Researcher: What surface of the target does this antibody Fv cover?

Modeller: It covers a patch of the transcriptional activator PutR, centred on a hydrophobic loop that runs into a strand, with helices and another loop alongside. All structures and outcomes here are computed, and none has experimental confirmation.

Researcher: The target sequence is: MRRLERDGFITGYVALADAALLNANTVAFIQVLLTNTSTENLRAFNREMRALAEVESCHMVAGGFDYLIKIRCADMQHYQRFLGEKLAAIPLVAQTHTYVVIEEVKSETAIPLDNVPR

The starting Fv is: VH: EVQLVESGAEVKKPGASVKVSCKASGYTSTYYALTWVRQAPGQGLEWMGWILAHSGTANYAQRLQGRVTMTTDTSTSTAYMELRSLRSDDTAVYYCARVRSTRGQPLPKYFDPWGQGTLVTVSS VL: DIQMTQSPSSLSASVGDRVTITCRASQSINSYLNWYQQKPGKAPKLLISAASSLESGVPSRFSGSGSGTDFTLTISSLQPDDFATYYCQQSKNYPWTFGQGTKLEIK

Structure prediction before any mutation:
């Protein structure tokens, strides 16, 4: 273990938690379209996303929208407050499209070693 | 009910700087955006930029880039707009306003409410 | 920059008249258009957002319509309180820009 950490193969450790016991049962993916994608505006949006506790992951994507964010909230009421008060209030945000998760079929943080080249 | 109260009128000489404050009250969330808009005497409205109060993240109109700085003090719920290297054509009423968005999609932005305005006079 | 052109620049009308003010964008702004009312010595007041959405507390005699490049503010029956300057404003692209204003005066 210490050798893999020293060599940079292991970058850290995480604990796996039961979302229901933490009152965090609502998951949604949100596509975000910005008003424009200048370097300054992208940097500003990234900073805001890093500061929001509800945002579990945020990825800048190539395609028909600019960001795919994953949020985790206590319930749908919490989600609606987040969308309306925190995300939509950002002047850079032009559109959002939400996909509420019905079931997490597979959600893993581990990198599958079978797919890593030697 | 959200209210915005601005600082008092100022008289400045060319080349000086001015800093206008905008105190916000009535917010139910610490997460909001403010904008600054100015109006020269007898003229229309010019957008200057916006700032996110919580983080201080700002975006400035390109025409003013390099001369304007917007800041926030979350402990006092006050935003500031500083305009440097003043010229006589910077004489205007400076308004702060809340940036809002519609609830549906898309999310167009609009300004409501507005502060009462701060007259800045730049005279040679 | 997106230029916003209002017509007319001024007009005179009587209480009870129907008034139409137009706003044209130099390129499509979809429905990203707002209307504001401003009285002398006062801050602007929002009337209409998103081209046609009437703001709470604004009298129902005010209405907005249009999309793309051509937009209209209509006052169906003028009241004494309606004599003011009206501005359109686009929020599609930076810099956010205003029309030059339409001054509505009592006849």
């Amino acid at each position: 273990m210490r050798r893999l950490e020293r060599d940079g193969f292991i970058t850290g450790y995480v604990a796996l938690a039961d979302a229901a016991l933490l009152n965090a049962n609502t998951v949604a993916f949100i596509q975000v379209l910005l008003t424009n994608t200048s370097t300054e505006n992208l940097r500003a949006f990234n900073r805001e996303m890093r500061a929001l506790a509800e945002v579990e992951s945020c990825h800048m994507v190539a395609g028909g929208f600019d960001y795919l964010i994953k949020i985790r909230c206590a319930d749908m009421q919490h989600y609606q407050r987040f969308l309306g008060e925190k995300l939509a209030a950002i002047p850079l945000v032009a559109q959002t499209h939400t996909y509420v998760v019905i079931e997490e079929v597979k959600s893993e943080t581990a990198i599958p070693l079978d797919n890593v080249p030697r | 009910e959200v209210q915005l109260v601005e600082s008092g009128a100022e008289v400045k000489k060319p080349g000086a700087s001015v800093k206008v404050s905008c105190k916000a009250s009535g917010y139910t969330s610490t997460y909001y955006a403010l904008t600054w808009v100015r109006q020269a005497p007898g003229q229309g409205l010019e957008w200057m930029g916006w700032i996110l109060a919580h983080s201080g993240t700002a975006n400035y109109a390109q025409r003013l880039q390099g001369r304007v700085t917007m800041t926030t003090d979350t402990s006092t719920s006050t935003a500031y707009m500083e305009l440097r290297s003043l010229r006589s054509d910077d004489t205007a009423v400076y308004y702060c306003a809340r940036v809002r968005s519609t609830r549906g999609q898309p999310l167009p932005k609009y300004f409501d409410p507005w502060g009462q305005g701060t007259l800045v006079t730049v005279s040679s | 920059d997106i230029q916003m052109t209002q017509s007319p620049s001024s007009l005179s009308a009587s209480v009870g008249d129907r008034v139409t003010i137009t706003c044209r964008a130099s390129q499509s702004i979809n429905s990203y258009l707002n209307w504001y009312q401003q009285k002398p010595g006062k801050a602007p007041k929002l009337l209409i957002s998103a081209a046609s959405s009437l703001e709470s507390g604004v009298p129902s005699r005010f209405s907005g319509s249009g999309s793309g490049t051509d937009f209209t503010l209509t006052i169906s029956s003028l009241q004494p309180d309606d004599f003011a300057t009206y501005y359109c404003q686009q929020s599609k692209n930076y810099p956010w820009t205003f029309g030059q204003g339409t001054k509505l005066e009592i006849k």

Numbering runs sequentially along each chain. How do the two meet?

Modeller: I will mark binder residues as heavy-chain or light-chain, so unmarked ones are the target's. Pro91 is surrounded by heavy-chain Ala33, Trp50, Leu52 and Lys109 and light-chain Trp96. Heavy-chain Ser55 and Thr57 in CDR-H2 hydrogen-bond to Glu48 on a helix, while CDR-H3 lies along the strand from Ala94 to Thr96. This design is the first template, the running best against which each mutant is compared.

Researcher: What happens with heavy-chain L52P+L107F?

Modeller: That mutant is predicted to bind far more weakly. In the template, heavy-chain Leu52 packs against Glu48, Ile90 and Pro91, and heavy-chain Leu107 rests on Ala88, Ala94 and Gln95, pairing its backbone with Ala94. The mutant has no reliable placement on the target. Proline could distort CDR-H2, or phenylalanine could crowd the strand, but the two cannot be separated.

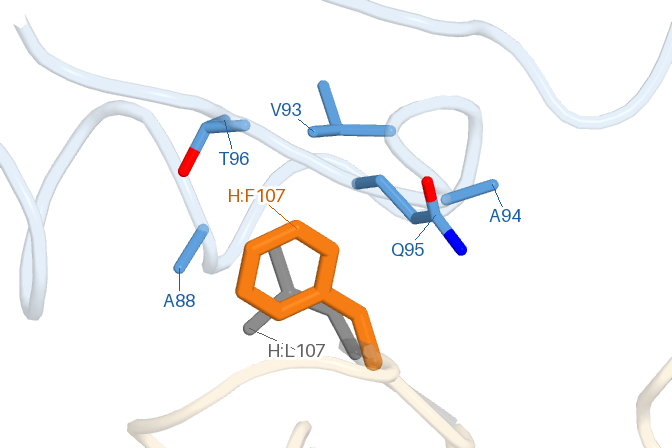
Heavy-chain L107F, laid onto the template's pose near Ala88, Ala94 and Gln95, with the old side chain gray, the new one orange and target residues blue. The close-ups each come from a single predicted structure, whose polar contacts are dashed; the text follows the consensus of the predictions, so the two can differ.

Researcher: And heavy-chain A33K?

Modeller: The predicted effect is strongly negative. The small alanine in CDR-H1 sits against Pro91, and with lysine the binding pose becomes uncertain. A long, charged side chain probably finds neither room nor a partner in this nonpolar spot.

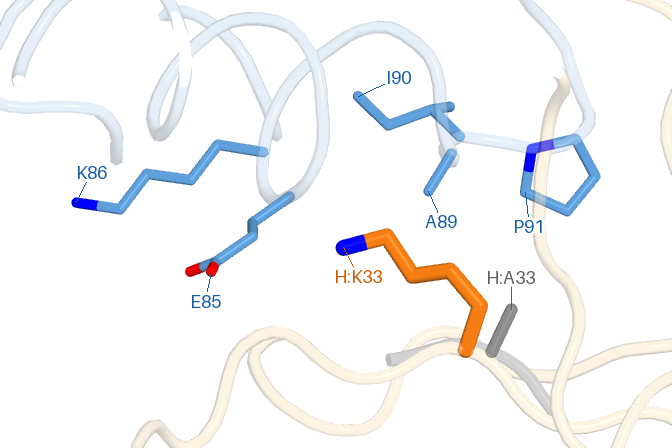
Heavy-chain A33K beside target Ala89, Ile90 and Pro91.

Researcher: How does heavy-chain P106Q fare?

Modeller: It is predicted to bind more tightly and becomes the template. Glutamine lies against Gln95 just as proline does, but its neighbours in CDR-H3 shift. Heavy-chain Gln105 exchanges its earlier hydrogen bonds to Thr96 for backbone-to-backbone pairing, and also packs against and bonds to His97. Heavy-chain Leu107 leaves Gln95. Removing the proline ring plausibly frees the loop to line up with the strand.

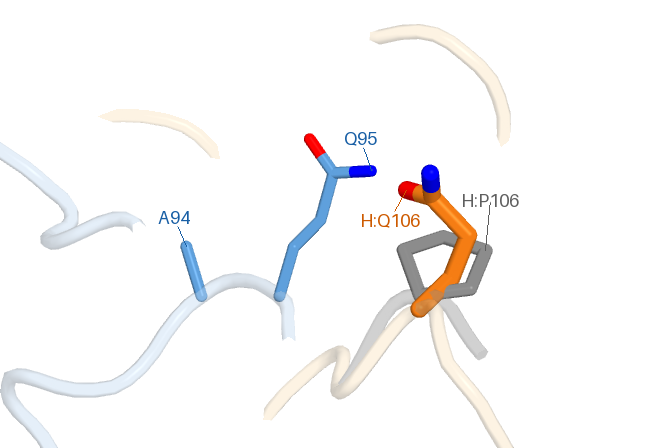
Heavy-chain P106Q with target Ala94 and Gln95.

Researcher: What about heavy-chain H54Y + light-chain N93R?

Modeller: The predicted effect is negative, so the template stays. Heavy-chain His54 hydrogen-bonds to Glu48, whereas tyrosine finds no lasting contact. Light-chain Asn93 in CDR-L3 only grazes Thr35, and arginine merely grazes Thr35 and Asn36. Heavy-chain Thr57 gains a bond to Arg47, and light-chain Tyr94 meets Asn36. Losing a partner for Glu48 is a plausible cause, though neither substitution is isolated.

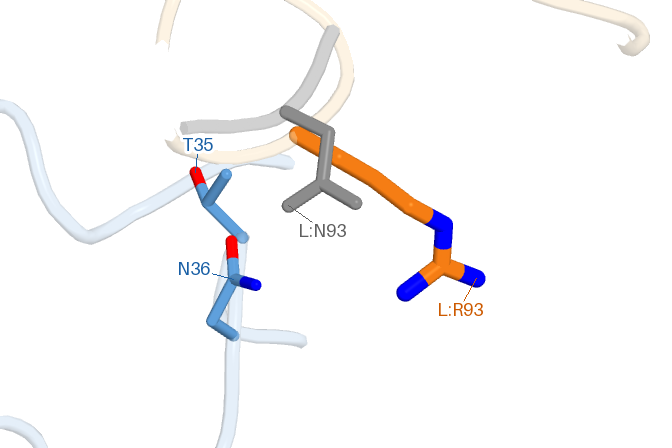
Light-chain N93R near target Thr35 and Asn36.

Researcher: What does heavy-chain S55Y do?

Modeller: Predicted binding is much weaker. Serine's hydrogen bond to Glu48 gives way to a ring lying across Arg47, Glu48 and Ala51. Heavy-chain His54 also loses its bond to Glu48, while heavy-chain Thr57 gains one to Arg47. The carboxylate seems to need compact donors close by, and added packing does not appear to replace them.

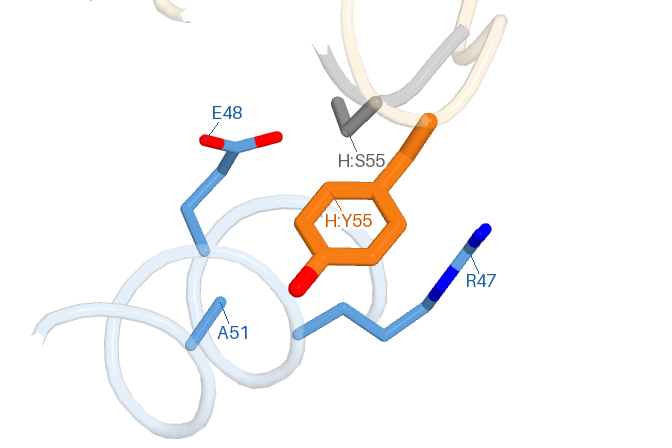
Heavy-chain S55Y with target Arg47, Glu48 and Ala51.

Researcher: And light-chain Y94F?

Modeller: Its predicted effect is positive, and it is carried forward. Tyrosine packs against Thr35 and Leu92 and hydrogen-bonds to the backbone of Pro91. Phenylalanine gives up that bond, packs against Asn36, Pro91 and Leu92, and bonds to Asn36 through its own backbone. Without the hydroxyl, the ring may settle more comfortably on the hydrophobic loop.

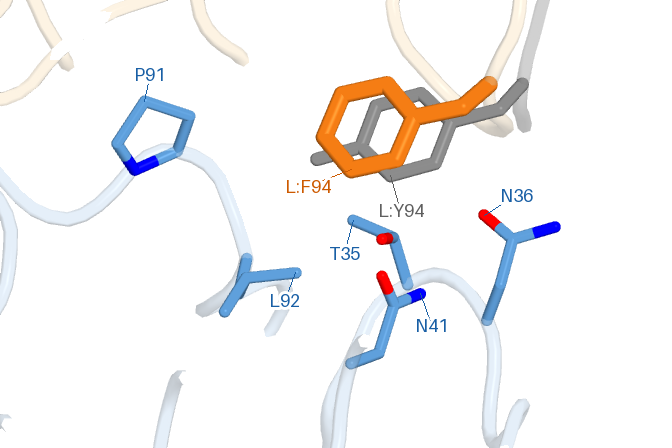
Light-chain Y94F with target Thr35, Asn36, Pro91 and Leu92.

Researcher: What follows from light-chain K92R?

Modeller: Predicted binding is about the same, so lysine stays. It only brushes Thr35, while arginine hydrogen-bonds to that residue's backbone. Such a bond at the rim may be worth little, since water can satisfy the same groups.

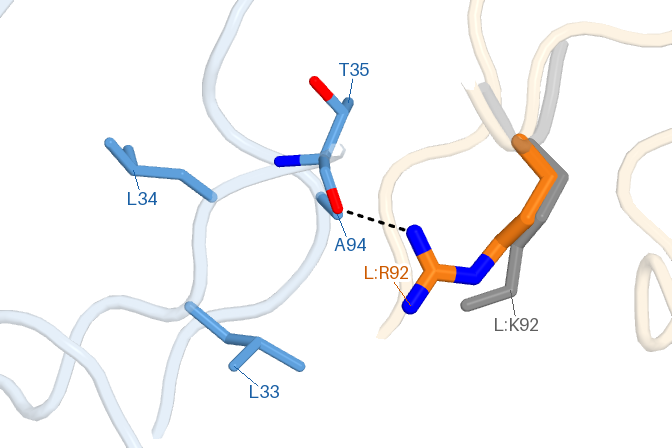
Light-chain K92R near target Leu34, Thr35 and Ala94.

Researcher: How about light-chain F94T?

Modeller: This mutant is predicted to bind more weakly. Threonine keeps the backbone bond to Asn36 and adds a side-chain bond to it, and the heavy-chain Thr57 bond to Arg47 appears. However, the ring's packing against Asn36, Pro91 and Leu92 is gone. A short, polar side chain probably covers this greasy surface poorly.

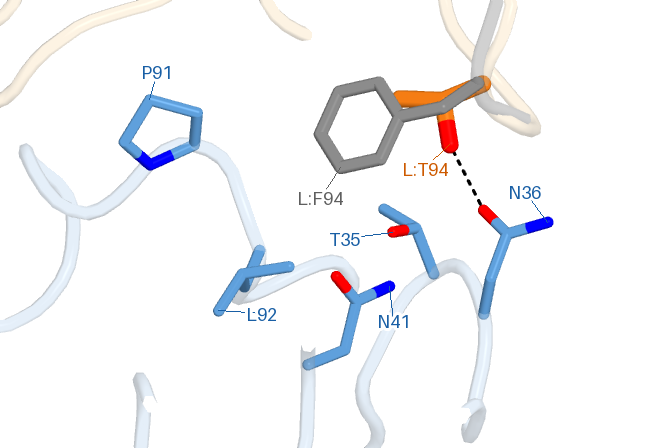
Light-chain F94T with target Asn36, Pro91 and Leu92.

Researcher: What is the result of heavy-chain H54N+K109Y?

Modeller: The predicted effect is large and negative. Asparagine does not keep histidine's bond to Glu48. Heavy-chain Lys109 packs against Pro91 and bonds to the backbone of Ala88 and Val93. Tyrosine retains those contacts, adds a bond to the Ile90 backbone and packs against Ile90 and Val93. Elsewhere, heavy-chain Leu107 reaches Val93, heavy-chain Ser101 leaves Ala88, and light-chain Phe94 loses its backbone bond to Asn36. Lysine's charge may suit the backbone carbonyls better than a hydroxyl does, but the loss at Glu48 could also be responsible.

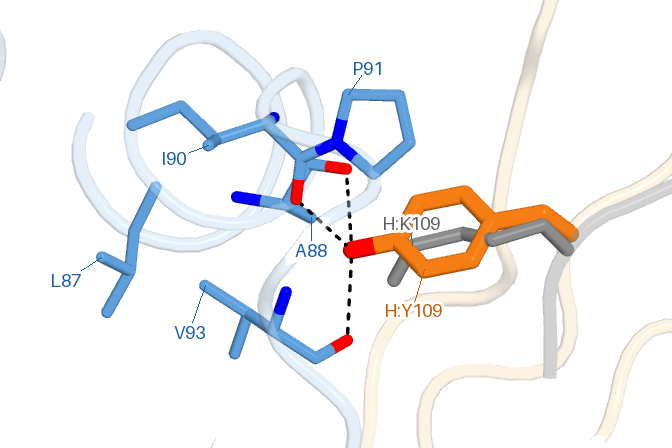
Heavy-chain K109Y among target Ala88, Ile90, Pro91 and Val93.

Researcher: And heavy-chain A53F + light-chain N93D?

Modeller: The predicted effect is neutral, and the template stands. Heavy-chain position 53 has no persistent target contact with either side chain. Light-chain Asp93 packs against Thr35 and bonds to Asn36, both of which asparagine only skims. Light-chain Phe94 loses its own bond to Asn36, so the changes may cancel. Heavy-chain Thr57 again bonds to Arg47.

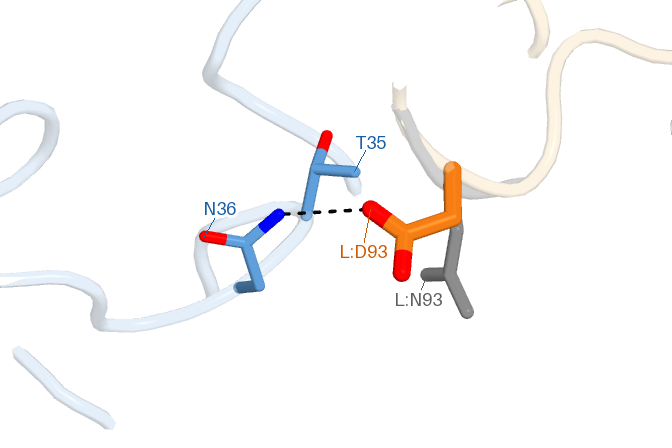
Light-chain N93D beside target Thr35 and Asn36.

Researcher: What about heavy-chain V99I?

Modeller: Predicted binding is essentially unchanged, and valine stays. Both side chains in CDR-H3 make only glancing contact with Pro91, so the extra carbon seems to add no useful packing. The heavy-chain Thr57 bond to Arg47 recurs, with no evident benefit.

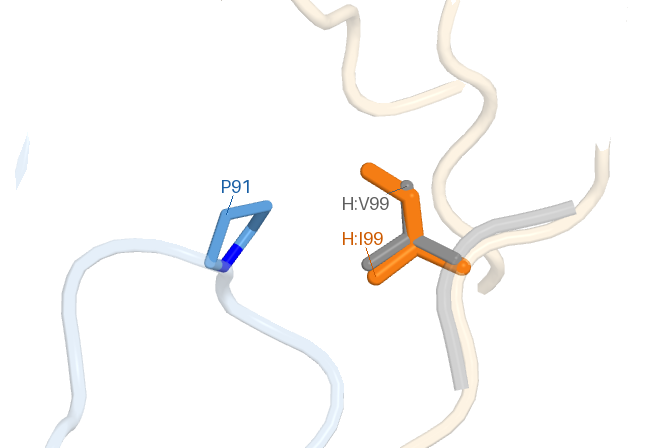
Heavy-chain V99I near target Pro91.

Researcher: How does light-chain F94L compare?

Modeller: It is predicted to bind about as tightly as the template, which keeps phenylalanine. Leucine holds the backbone bond to Asn36 but lacks the ring's packing against Asn36, Pro91 and Leu92. Threonine lacks that packing too, so the contacts do not explain their different outcomes. Leucine's greater size and nonpolar character may matter.

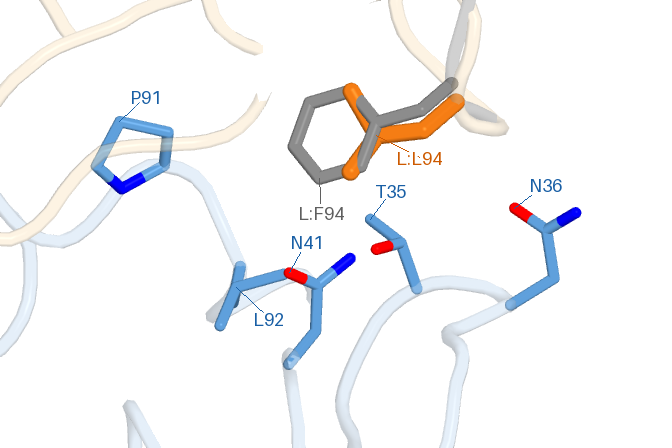
Light-chain F94L with target Asn36, Pro91 and Leu92.

Researcher: And heavy-chain S101V + light-chain F94V?

Modeller: Together they are predicted to bind more weakly. Heavy-chain Val101 rests on Ala88 as serine does, and heavy-chain Lys109 gains a bond to the Ile90 backbone. Light-chain Val94 keeps the backbone bond to Asn36 without the ring's packing. Valine is short and beta-branched like threonine, which suggests that this shape fits poorly, although the heavy-chain substitution may contribute.

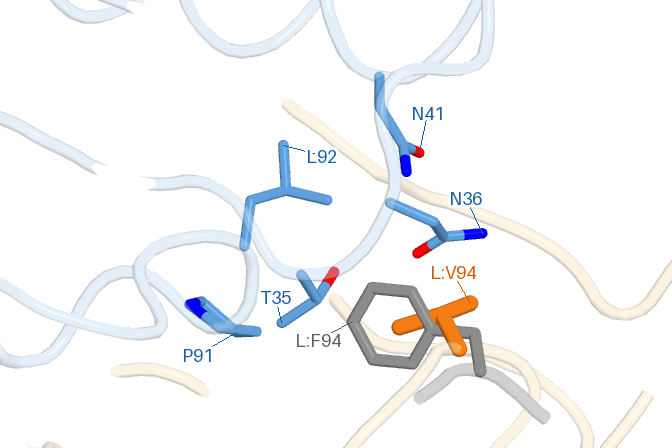
Light-chain F94V with target Asn36, Pro91 and Leu92.

Researcher: What comes of heavy-chain P108V + light-chain L33F?

Modeller: The mutant is predicted to bind more tightly and becomes the template. Neither position, in CDR-H3 and CDR-L1 respectively, has a stable target contact before or after. Yet heavy-chain Leu107 gains packing against Val93 and Ala94. The effect is presumably indirect, through the shape or support of the loops, and cannot be credited to either substitution alone.

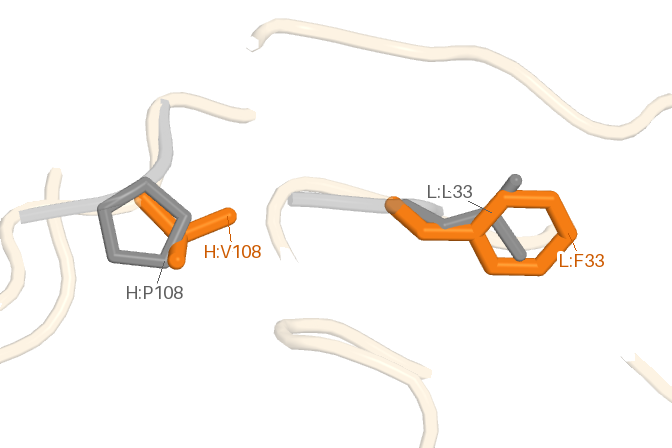
Heavy-chain P108V and light-chain L33F, with no target residue close enough to be drawn.

Researcher: What about light-chain K92G+N93D?

Modeller: There is no clear predicted change, so the template is kept. Light-chain Lys92 now bonds to Thr35 through its backbone, whereas glycine makes only faint contact. Light-chain Asp93 replaces asparagine's packing against Asn36 with a hydrogen bond, and light-chain Phe94 loses its backbone bond there. These polar contacts seem interchangeable.

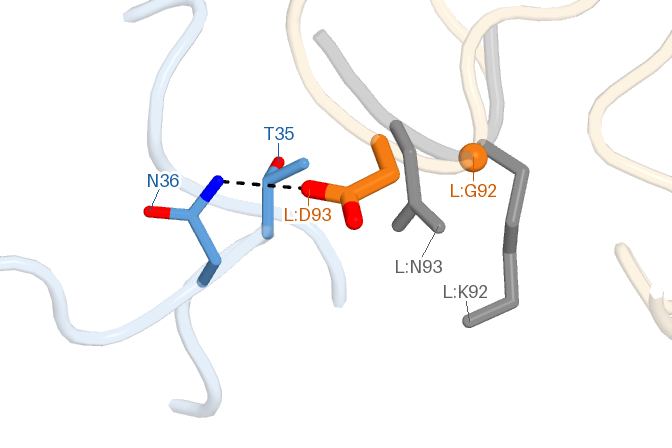
Light-chain K92G and N93D near target Thr35 and Asn36.

Researcher: And light-chain K92G alone?

Modeller: Its predicted effect is also neutral, and lysine stays. The backbone bond to Thr35 again fades to a light touch. Light-chain Asn93 gains a bond to Asn36 as light-chain Phe94 loses one, and heavy-chain Thr57 bonds to Arg47. With glycine and arginine both tolerated, the side chain here appears to matter little.

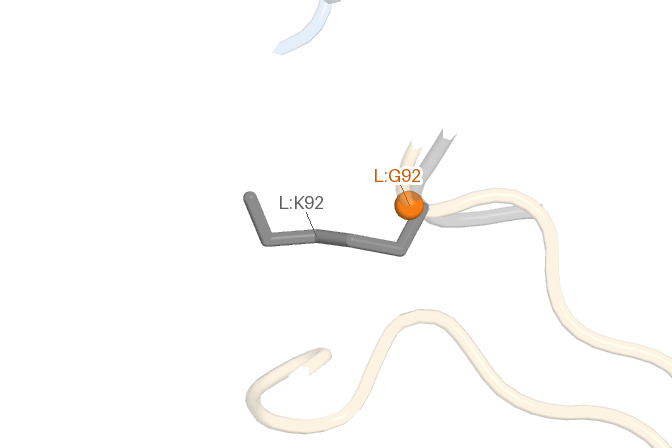
Light-chain K92G, with no target residue close enough to be drawn.

Researcher: Which design is best overall?

Modeller: The one with heavy-chain P106Q+P108V and light-chain L33F+Y94F. It is predicted to bind far more tightly than the start, with a confidently modelled interface.

Its sequence is: VH: EVQLVESGAEVKKPGASVKVSCKASGYTSTYYALTWVRQAPGQGLEWMGWILAHSGTANYAQRLQGRVTMTTDTSTSTAYMELRSLRSDDTAVYYCARVRSTRGQQLVKYFDPWGQGTLVTVSS VL: DIQMTQSPSSLSASVGDRVTITCRASQSINSYFNWYQQKPGKAPKLLISAASSLESGVPSRFSGSGSGTDFTLTISSLQPDDFATYYCQQSKNFPWTFGQGTKLEIK

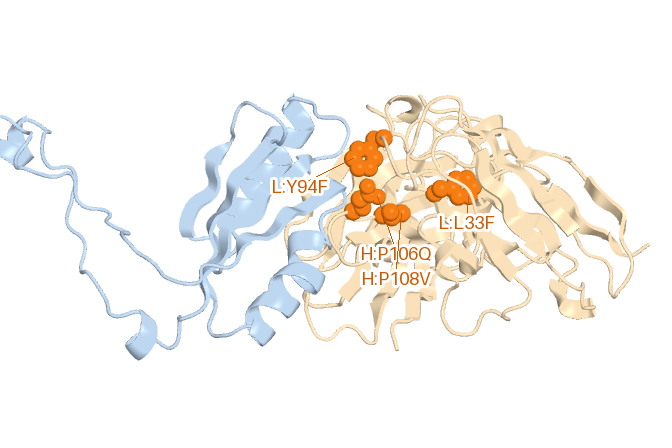
The final complex, with the target pale blue, the binder pale orange and side chains that differ from the start as orange spheres.

Researcher: So what does this target want from a binder?

Modeller: The predictions favor a close, largely nonpolar fit around Pro91 and Leu92, supplied by heavy-chain Ala33, Trp50 and Leu52 and light-chain Trp96. Light-chain position 94 does best with phenylalanine or leucine. Glu48 appears to want hydrogen-bond donors, as in heavy-chain His54, Ser55 and Thr57. Along the strand, the predictions favor a CDR-H3 that pairs backbones with Ala94 and Thr96, with glutamine at heavy-chain 106, Leu107 packed alongside and Lys109 reaching the loop's carbonyls.

They argue against lysine at heavy-chain 33, tyrosine at heavy-chain 55 and threonine at light-chain 94. Valine at light-chain 94 and replacements of heavy-chain Leu52, His54, Leu107 or Lys109 are also suspect, though they appear only in paired substitutions. Extra hydrogen bonds to Thr35, Asn36 or Arg47 bring no predicted gain by themselves.